Shaping a nanobody for the death domain of NF-κB p105

The starting design was a 121-residue nanobody that the modelling could not place on its target with any confidence. That target was the death domain of human NF-κB p105 (UniProt P19838).

Starting nanobody: AVQLQASGGGFVQPGGSLRLSCAASGFTFSSYIMAWFRQAPGKEREFVSNMSGEGDYTIYADSVKGRFTISRDNSKNTVYLQMNSLRAEDTATYYCAAQPDNTWHSYYDYWGQGTQVTVSS

Target: QGDMKQLAEDVKLQLYKLLEIPDPDKNWATLAQKLGLGILNNAFRLSPAPSKTLMDNYEVSGGTVRELVEALRQMGYTEAIEVIQAAS

In silico complex, binder last:
């Protein structure tokens, strides 16, 4: 199912940790760009919870789990994809 | 050595104002996001406000928006918090914190020892 509300909270928490590492390719800023939210990255980086702020914005704008997984695939972020797919 | 020294706290009646300062040393100040957090006894530390290294972006917690203003003076390596329309629930120890303005993590690397703000009639 494609609705972001389908992801359990513990899955979302795991994703936030995976996106907040010092990796130039596997981070929330890169994900934001892949999801068409890159213009908001200045606001996200100031957030006390950047990945959550990104994901909340994505969900409110109607983003889907399918599009999220595809963005993570384009980033080569296999571990993040596995977290989502293990929960489905 | 990195040092963050917060000051300006005190006792004030509801509706009053205080201005906090945090003097920083030991890092390139303009390259760091500066933030204010607060913690009341028995409660979790909570985010209050932050400001980007160049001062062009800010975030405020909803509970303080419209009443508190963060500012910084990069020539003095100092961040400020102007607190207006103070309420009893603003009573807390206020901490300044710093993180590099070029990372993807959500934690702050450096923390001051804090300054006490008490709002009571």
């Amino acid at each position: 199912q494609g609705d972001m509300k389908q992801l359990a909270e513990d899955v979302k928490l795991q994703l936030y940790k995976l996106l907040e590492i010092p990796d130039p390719d596997k981070n929330w800023a890169t994900l934001a760009q892949k999801l068409g939210l890159g213009i908001l990255n200045n606001a996200f980086r100031l957030s006390p919870a950047p990945s959550k702020t990104l994901m909340d914005n994505y969900e409110v704008s109607g983003g889907t789990v399918r599009e999220l997984v595809e963005a993570l695939r384009q980033m080569g972020y296999t571990e993040a994809i596995e977290v989502i797919q293990a929960a489905s | 050595a990195v040092q963050l020294q917060a000051s300006g706290g005190g006792f004030v009646q509801p509706g009053g104002s205080l201005r906090l300062s945090c003097a920083a040393s030991g890092f390139t100040f303009s390259s760091y996001i500066m933030a204010w957090f607060r913690q009341a006894p028995g409660k979790e530390r909570e985010f209050v406000s932050n400001m980007s290294g160049e001062g062009d972006y800010t975030i405020y917690a909803d509970s303080v928006k419209g009443r508190f203003t963060i500012s910084r003076d990069n020539s003095k390596n100092t961040v400020y918090l102007q607190m207006n329309s103070l309420r009893a629930e603003d009573t807390a120890t206020y901490y300044c914190a710093a993180q590099p303005d070029n990372t993807w993590h959500s934690y702050y690397d450096y923390w001051g020892q804090g300054t006490q703000v008490t709002v009571s009639s």

All structures and binding outcomes here were computed, and none was measured. Residues are numbered sequentially along each chain, rather than by an antibody convention. Every substitution was in one of the nanobody's three binding loops, CDR1, CDR2 and CDR3.

Round 1. The substitution p.Asn50Leu replaced a polar CDR2 side chain, whose contacts were unknown, with a hydrophobic one. Predicted binding was weaker, and the starting design remained the current lead. Neither version had a reliable placement, so contacts could not explain the difference.

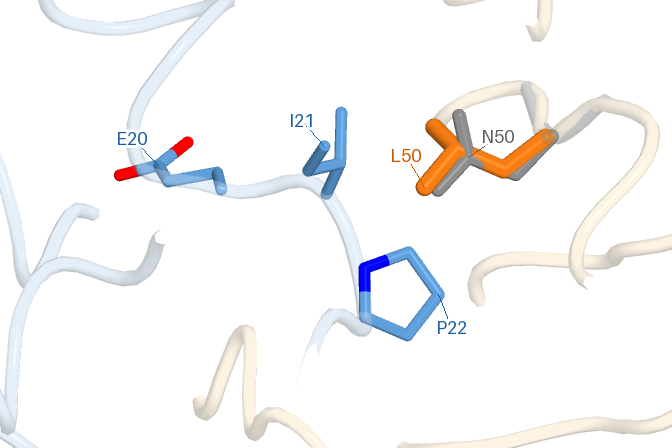
The p.Asn50Leu site, with the old binder laid onto the new pose, the old side chain in gray, the new one in orange and target Glu20, Ile21 and Pro22 in blue. Here and below, any dashes link polar atoms that lie close in one sampled model; a bond that most other predictions lack is treated as absent in the text.

Round 2. Further along CDR2, p.Ile59His put a small, polar ring in place of an isoleucine with no established partners. The result was weaker predicted binding, so isoleucine stayed. The nanobody's position remained uncertain, leaving the cause open.

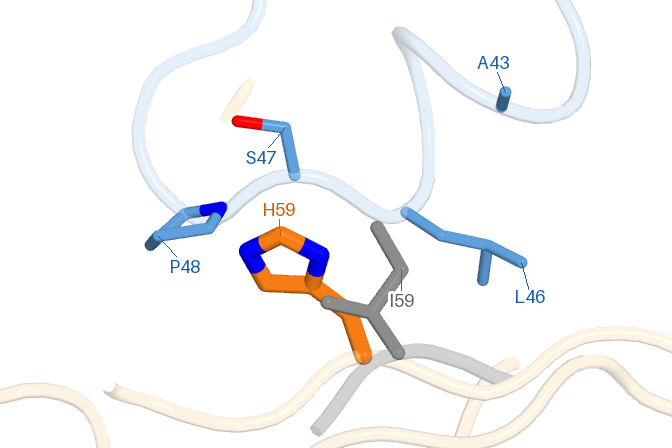
The p.Ile59His site beside target Ala43, Leu46, Ser47 and Pro48.

Round 3. With p.Tyr57His, a CDR2 tyrosine whose contacts were likewise unresolved gave way to a smaller ring. This weakened predicted binding and was dropped. Again, there was no dependable structure from which to read a reason.

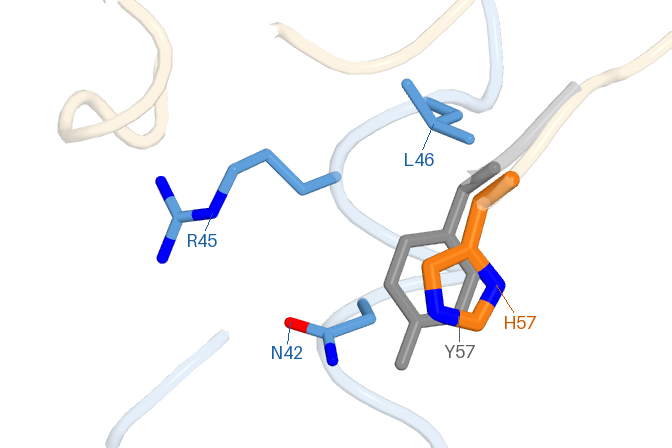
The p.Tyr57His site with target Asn42, Arg45 and Leu46.

Round 4. Binder Ile59, still without known partners, became a tyrosine in p.Ile59Tyr. Predicted binding was stronger, and the variant became the current lead. The nanobody now had a well-defined position, with Tyr59 resting against target Leu46, Ser47 and Pro48, where a helix runs into a loop. Tyrosine's broad ring probably covered this patch better than either branched isoleucine or the smaller histidine.

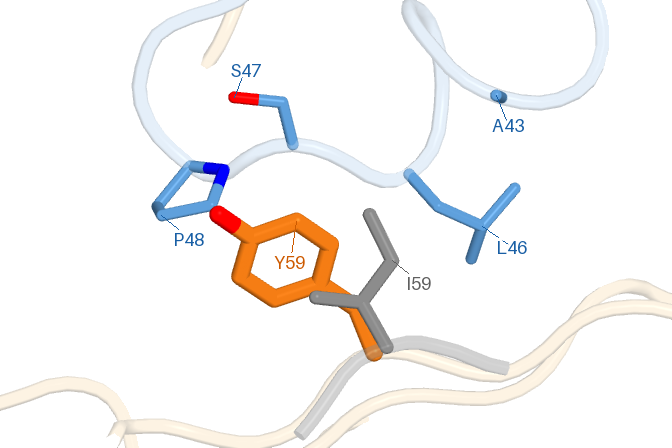
The p.Ile59Tyr site beside target Ala43, Leu46, Ser47 and Pro48.

Round 5. In the current lead, binder Asn50 lay against target Leu46 and hydrogen-bonded to its backbone; p.Asn50Val made this side chain branched and nonpolar. Predicted binding became far weaker, and asparagine was retained. The variant could no longer be placed reliably. Valine, like leucine before it, has no side-chain group for hydrogen bonding, which suggested that polarity mattered here.

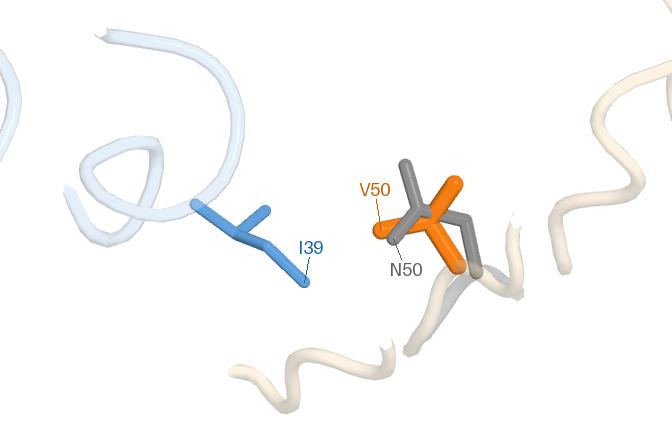
The p.Asn50Val site and target Ile39, with the old binder overlaid on the new pose.

Round 6. In CDR1, p.Ile33Phe enlarged a residue that only grazed target Arg45 and Leu46. The variant was discarded with much weaker predicted binding. Its placement was uncertain, perhaps because the ring needed more room than this part of the interface offered.

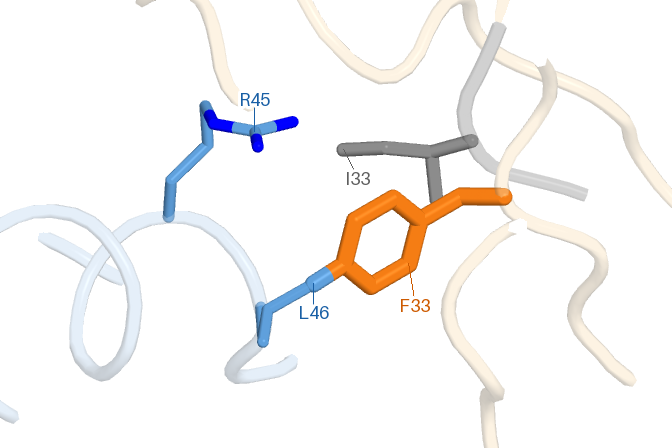
The p.Ile33Phe site next to target Arg45 and Leu46.

Round 7. Two substitutions came together in p.Asn50Ser/p.Trp104Tyr. Binder Asn50 had touched target Leu46 and bonded to its backbone. In CDR3, Trp104 had covered target Pro22, Asp23, Asn27, Trp28 and Ala29, hydrogen-bonding to the Asp23 backbone and, through its own backbone, to Trp28. Predicted binding was far stronger, and both changes entered the current lead. Ser50 kept the hydrogen bond without the packing, while Tyr104 lay against target Ile21, Asn27, Trp28 and Ala29 and preserved the bond to Trp28. Binder Ile33 and Ser52 gained packing against target Leu46, and Tyr59 reached target Ala43, although binder Tyr57 and Ser106 lost their contacts with Leu46 and Pro50, respectively. The smaller side chains may have let neighbouring residues settle closer, but neither substitution could be credited alone.

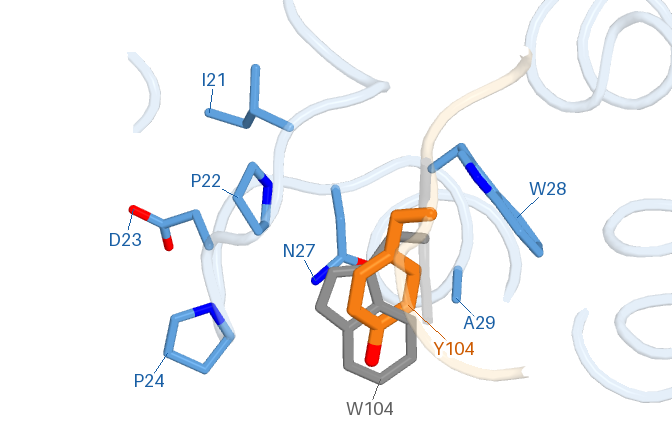
The p.Trp104Tyr site among target Ile21, Pro22, Asp23, Pro24, Asn27, Trp28 and Ala29.

Round 8. The CDR3 substitution p.Ser106Lys placed a long, positive side chain where serine had hydrogen-bonded to target Glu20. Predicted binding came out weaker, so serine stayed. Lysine leaned on target Pro48 instead of pairing with the negative Glu20, and binder Tyr59 lost touch with target Ala43. A short hydroxyl side chain apparently suited the distance to Glu20 better.

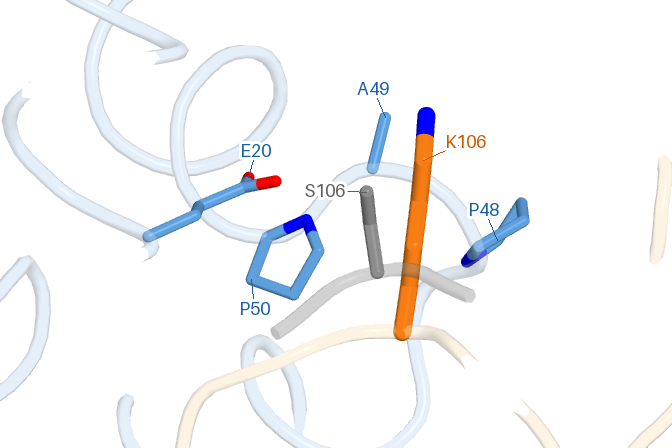
The p.Ser106Lys site with target Glu20, Pro48, Ala49 and Pro50.

Round 9. The pair p.Ile33Pro/p.Tyr104Trp changed an isoleucine touching target Leu46 and a tyrosine contacting target Ile21, Asn27, Trp28 and Ala29. Together they made predicted binding far weaker, and neither was kept. No trustworthy placement emerged. Proline may have distorted CDR1, and tryptophan may have undone part of the earlier gain, but their effects could not be separated.

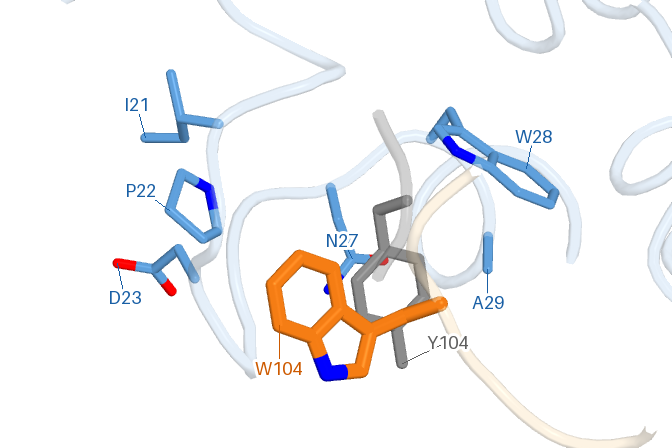
The p.Tyr104Trp site among target Ile21, Pro22, Asp23, Asn27, Trp28 and Ala29.

Round 10. Next, p.Gln99Leu altered a CDR3 residue that had no lasting contact with the target. Predicted binding was essentially unchanged, and the current lead kept glutamine. Leucine found no steady partner either. Target Arg45 gained packing from binder Ile33 and a hydrogen bond from the backbone of binder Thr103, but lost its salt bridge to binder Asp101. Binder Ser52 also left target Leu46. These gains and losses may have roughly cancelled.

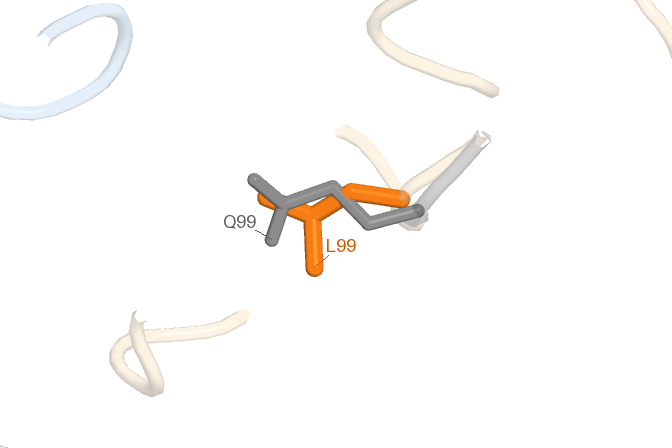
The p.Gln99Leu site, with no target residue near enough to draw.

Round 11. The same glutamine, with no regular target partner, lost its side chain in p.Gln99Gly. Far weaker predicted binding followed, and the change was set aside. Glycine made no stable contact, but binder Tyr104 traded packing against target Trp28 and Ala29 for Pro22, which binder His105 also reached. Binder Ser106 gained a hydrogen bond to the target's Arg45 backbone, and Ser52 left target Leu46. Glycine's flexibility probably let CDR3 shift into a less useful shape.

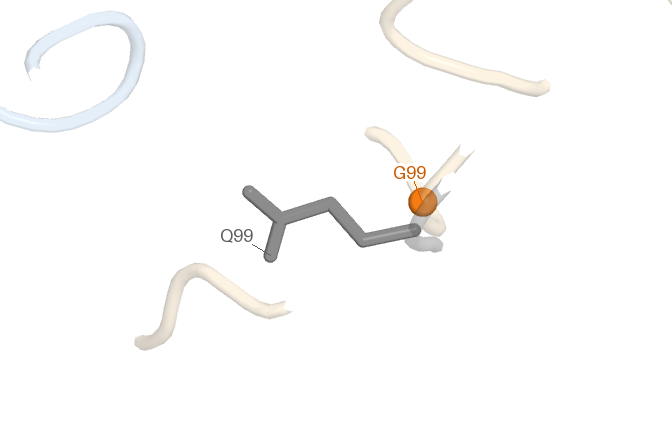
The p.Gln99Gly site, with no target residue within drawing range.

Round 12. With p.Gln99Lys, that non-contacting glutamine became longer and positively charged. Predicted binding grew stronger, and lysine joined the current lead. It only brushed target Arg45, itself positive, so direct contacts did not explain the gain. An indirect effect on CDR3 shape would fit the results for leucine and glycine too.

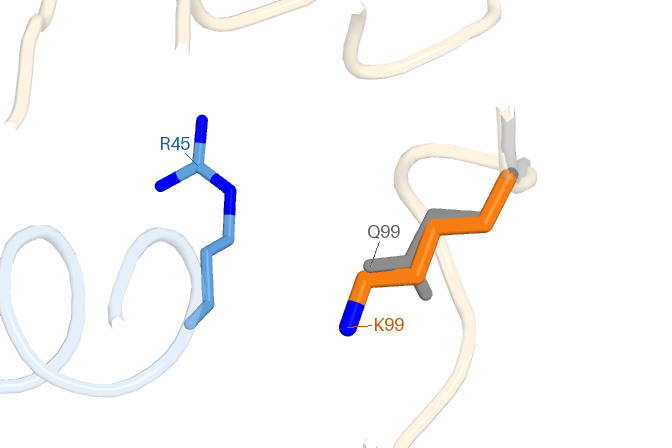
The p.Gln99Lys site near target Arg45.

Round 13. Binder Ile33 now sat against target Arg45 and Leu46, and p.Ile33Trp replaced it with a double ring. Predicted binding was much weaker, so isoleucine remained. As with phenylalanine, the nanobody's position became uncertain, suggesting a space too tight for aromatic side chains.

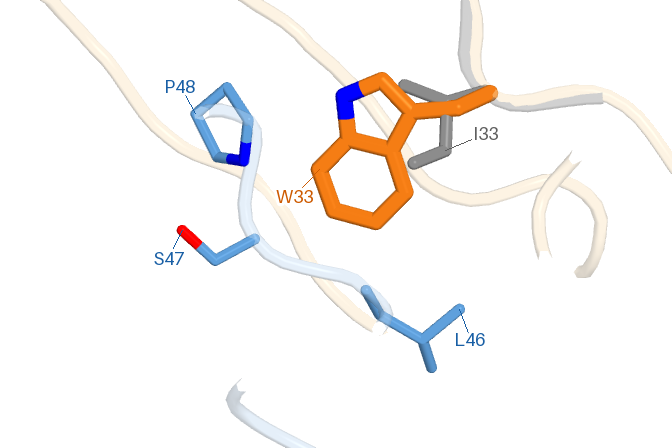
The p.Ile33Trp site and target Leu46, Ser47 and Pro48, with the old binder overlaid on the new pose.

Round 14. The pair p.Met51Phe/p.Tyr104Leu changed a CDR2 methionine that skimmed target Leu46 and the tyrosine then lying against target Glu20, Asn27, Trp28 and Ala29. Predicted binding turned far weaker, and neither was carried forward. Phe51 still only skimmed Leu46, while Leu104 kept Asn27, Trp28 and its backbone hydrogen bond but lost Glu20 and Ala29. The backbone of binder Glu54 gained a bond to target Arg45, and Tyr59 left target Ala43. Reduced coverage at position 104 was a plausible cause, though Phe51 may also have disturbed CDR2.

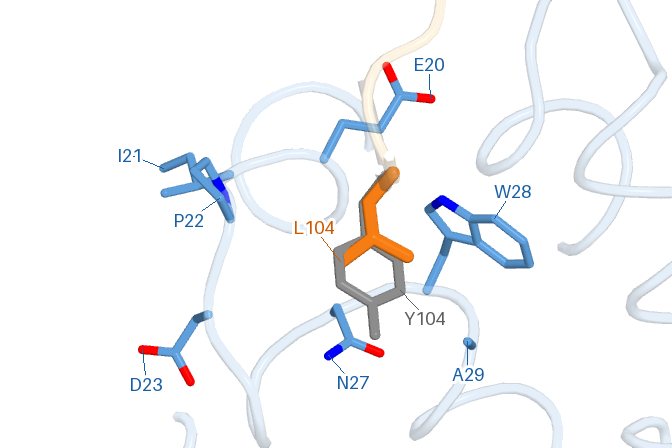
The p.Tyr104Leu site among target Glu20, Ile21, Pro22, Asp23, Asn27, Trp28 and Ala29.

The best variant overall came from round 12 and carried p.Asn50Ser/p.Ile59Tyr/p.Gln99Lys/p.Trp104Tyr. Its interface was confidently modelled, and its predicted binding was far stronger than the starting design's.

Final nanobody: AVQLQASGGGFVQPGGSLRLSCAASGFTFSSYIMAWFRQAPGKEREFVSSMSGEGDYTYYADSVKGRFTISRDNSKNTVYLQMNSLRAEDTATYYCAAKPDNTYHSYYDYWGQGTQVTVSS

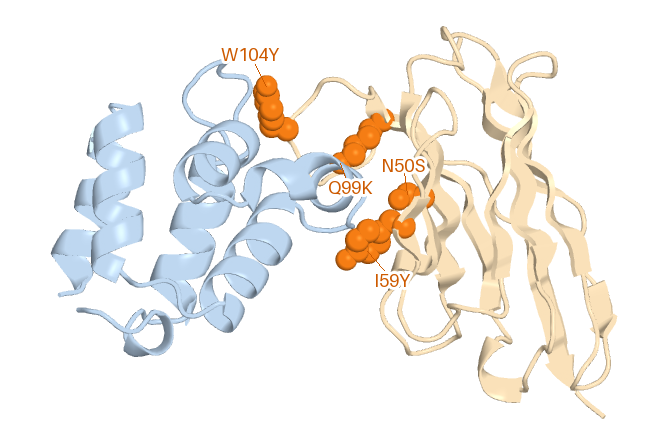
The whole final complex, with the target in pale blue, the binder in pale orange and the side chains that differ from the start as orange spheres.

For this target, the predictions favor a binder that engages two patches. At the first, target Asn42 to Pro48, they favor a broad tyrosine at binder position 59, a small hydrogen-bonding side chain at 50 for the Leu46 backbone, and a medium-sized aliphatic residue, isoleucine, at 33. In the final model, these were supported by binder Phe47 against target Pro48, Ser52 against Leu46, Tyr57 hydrogen-bonded to Asn42, and Asp101 in a salt bridge with Arg45.

At the second patch, target Glu20 and Asn27 to Ala29, the predictions favor a short hydrogen-bond donor, serine, at binder position 106. They also lean toward tyrosine at 104, with its backbone bonded to target Trp28, although that position was never changed alone. Lysine is preferred at binder position 99 despite little direct contact. The binder changes to avoid, by these predictions, are aromatic bulk at 33, hydrophobic side chains at 50, histidine at 57 or 59, glycine at 99 and lysine at 106.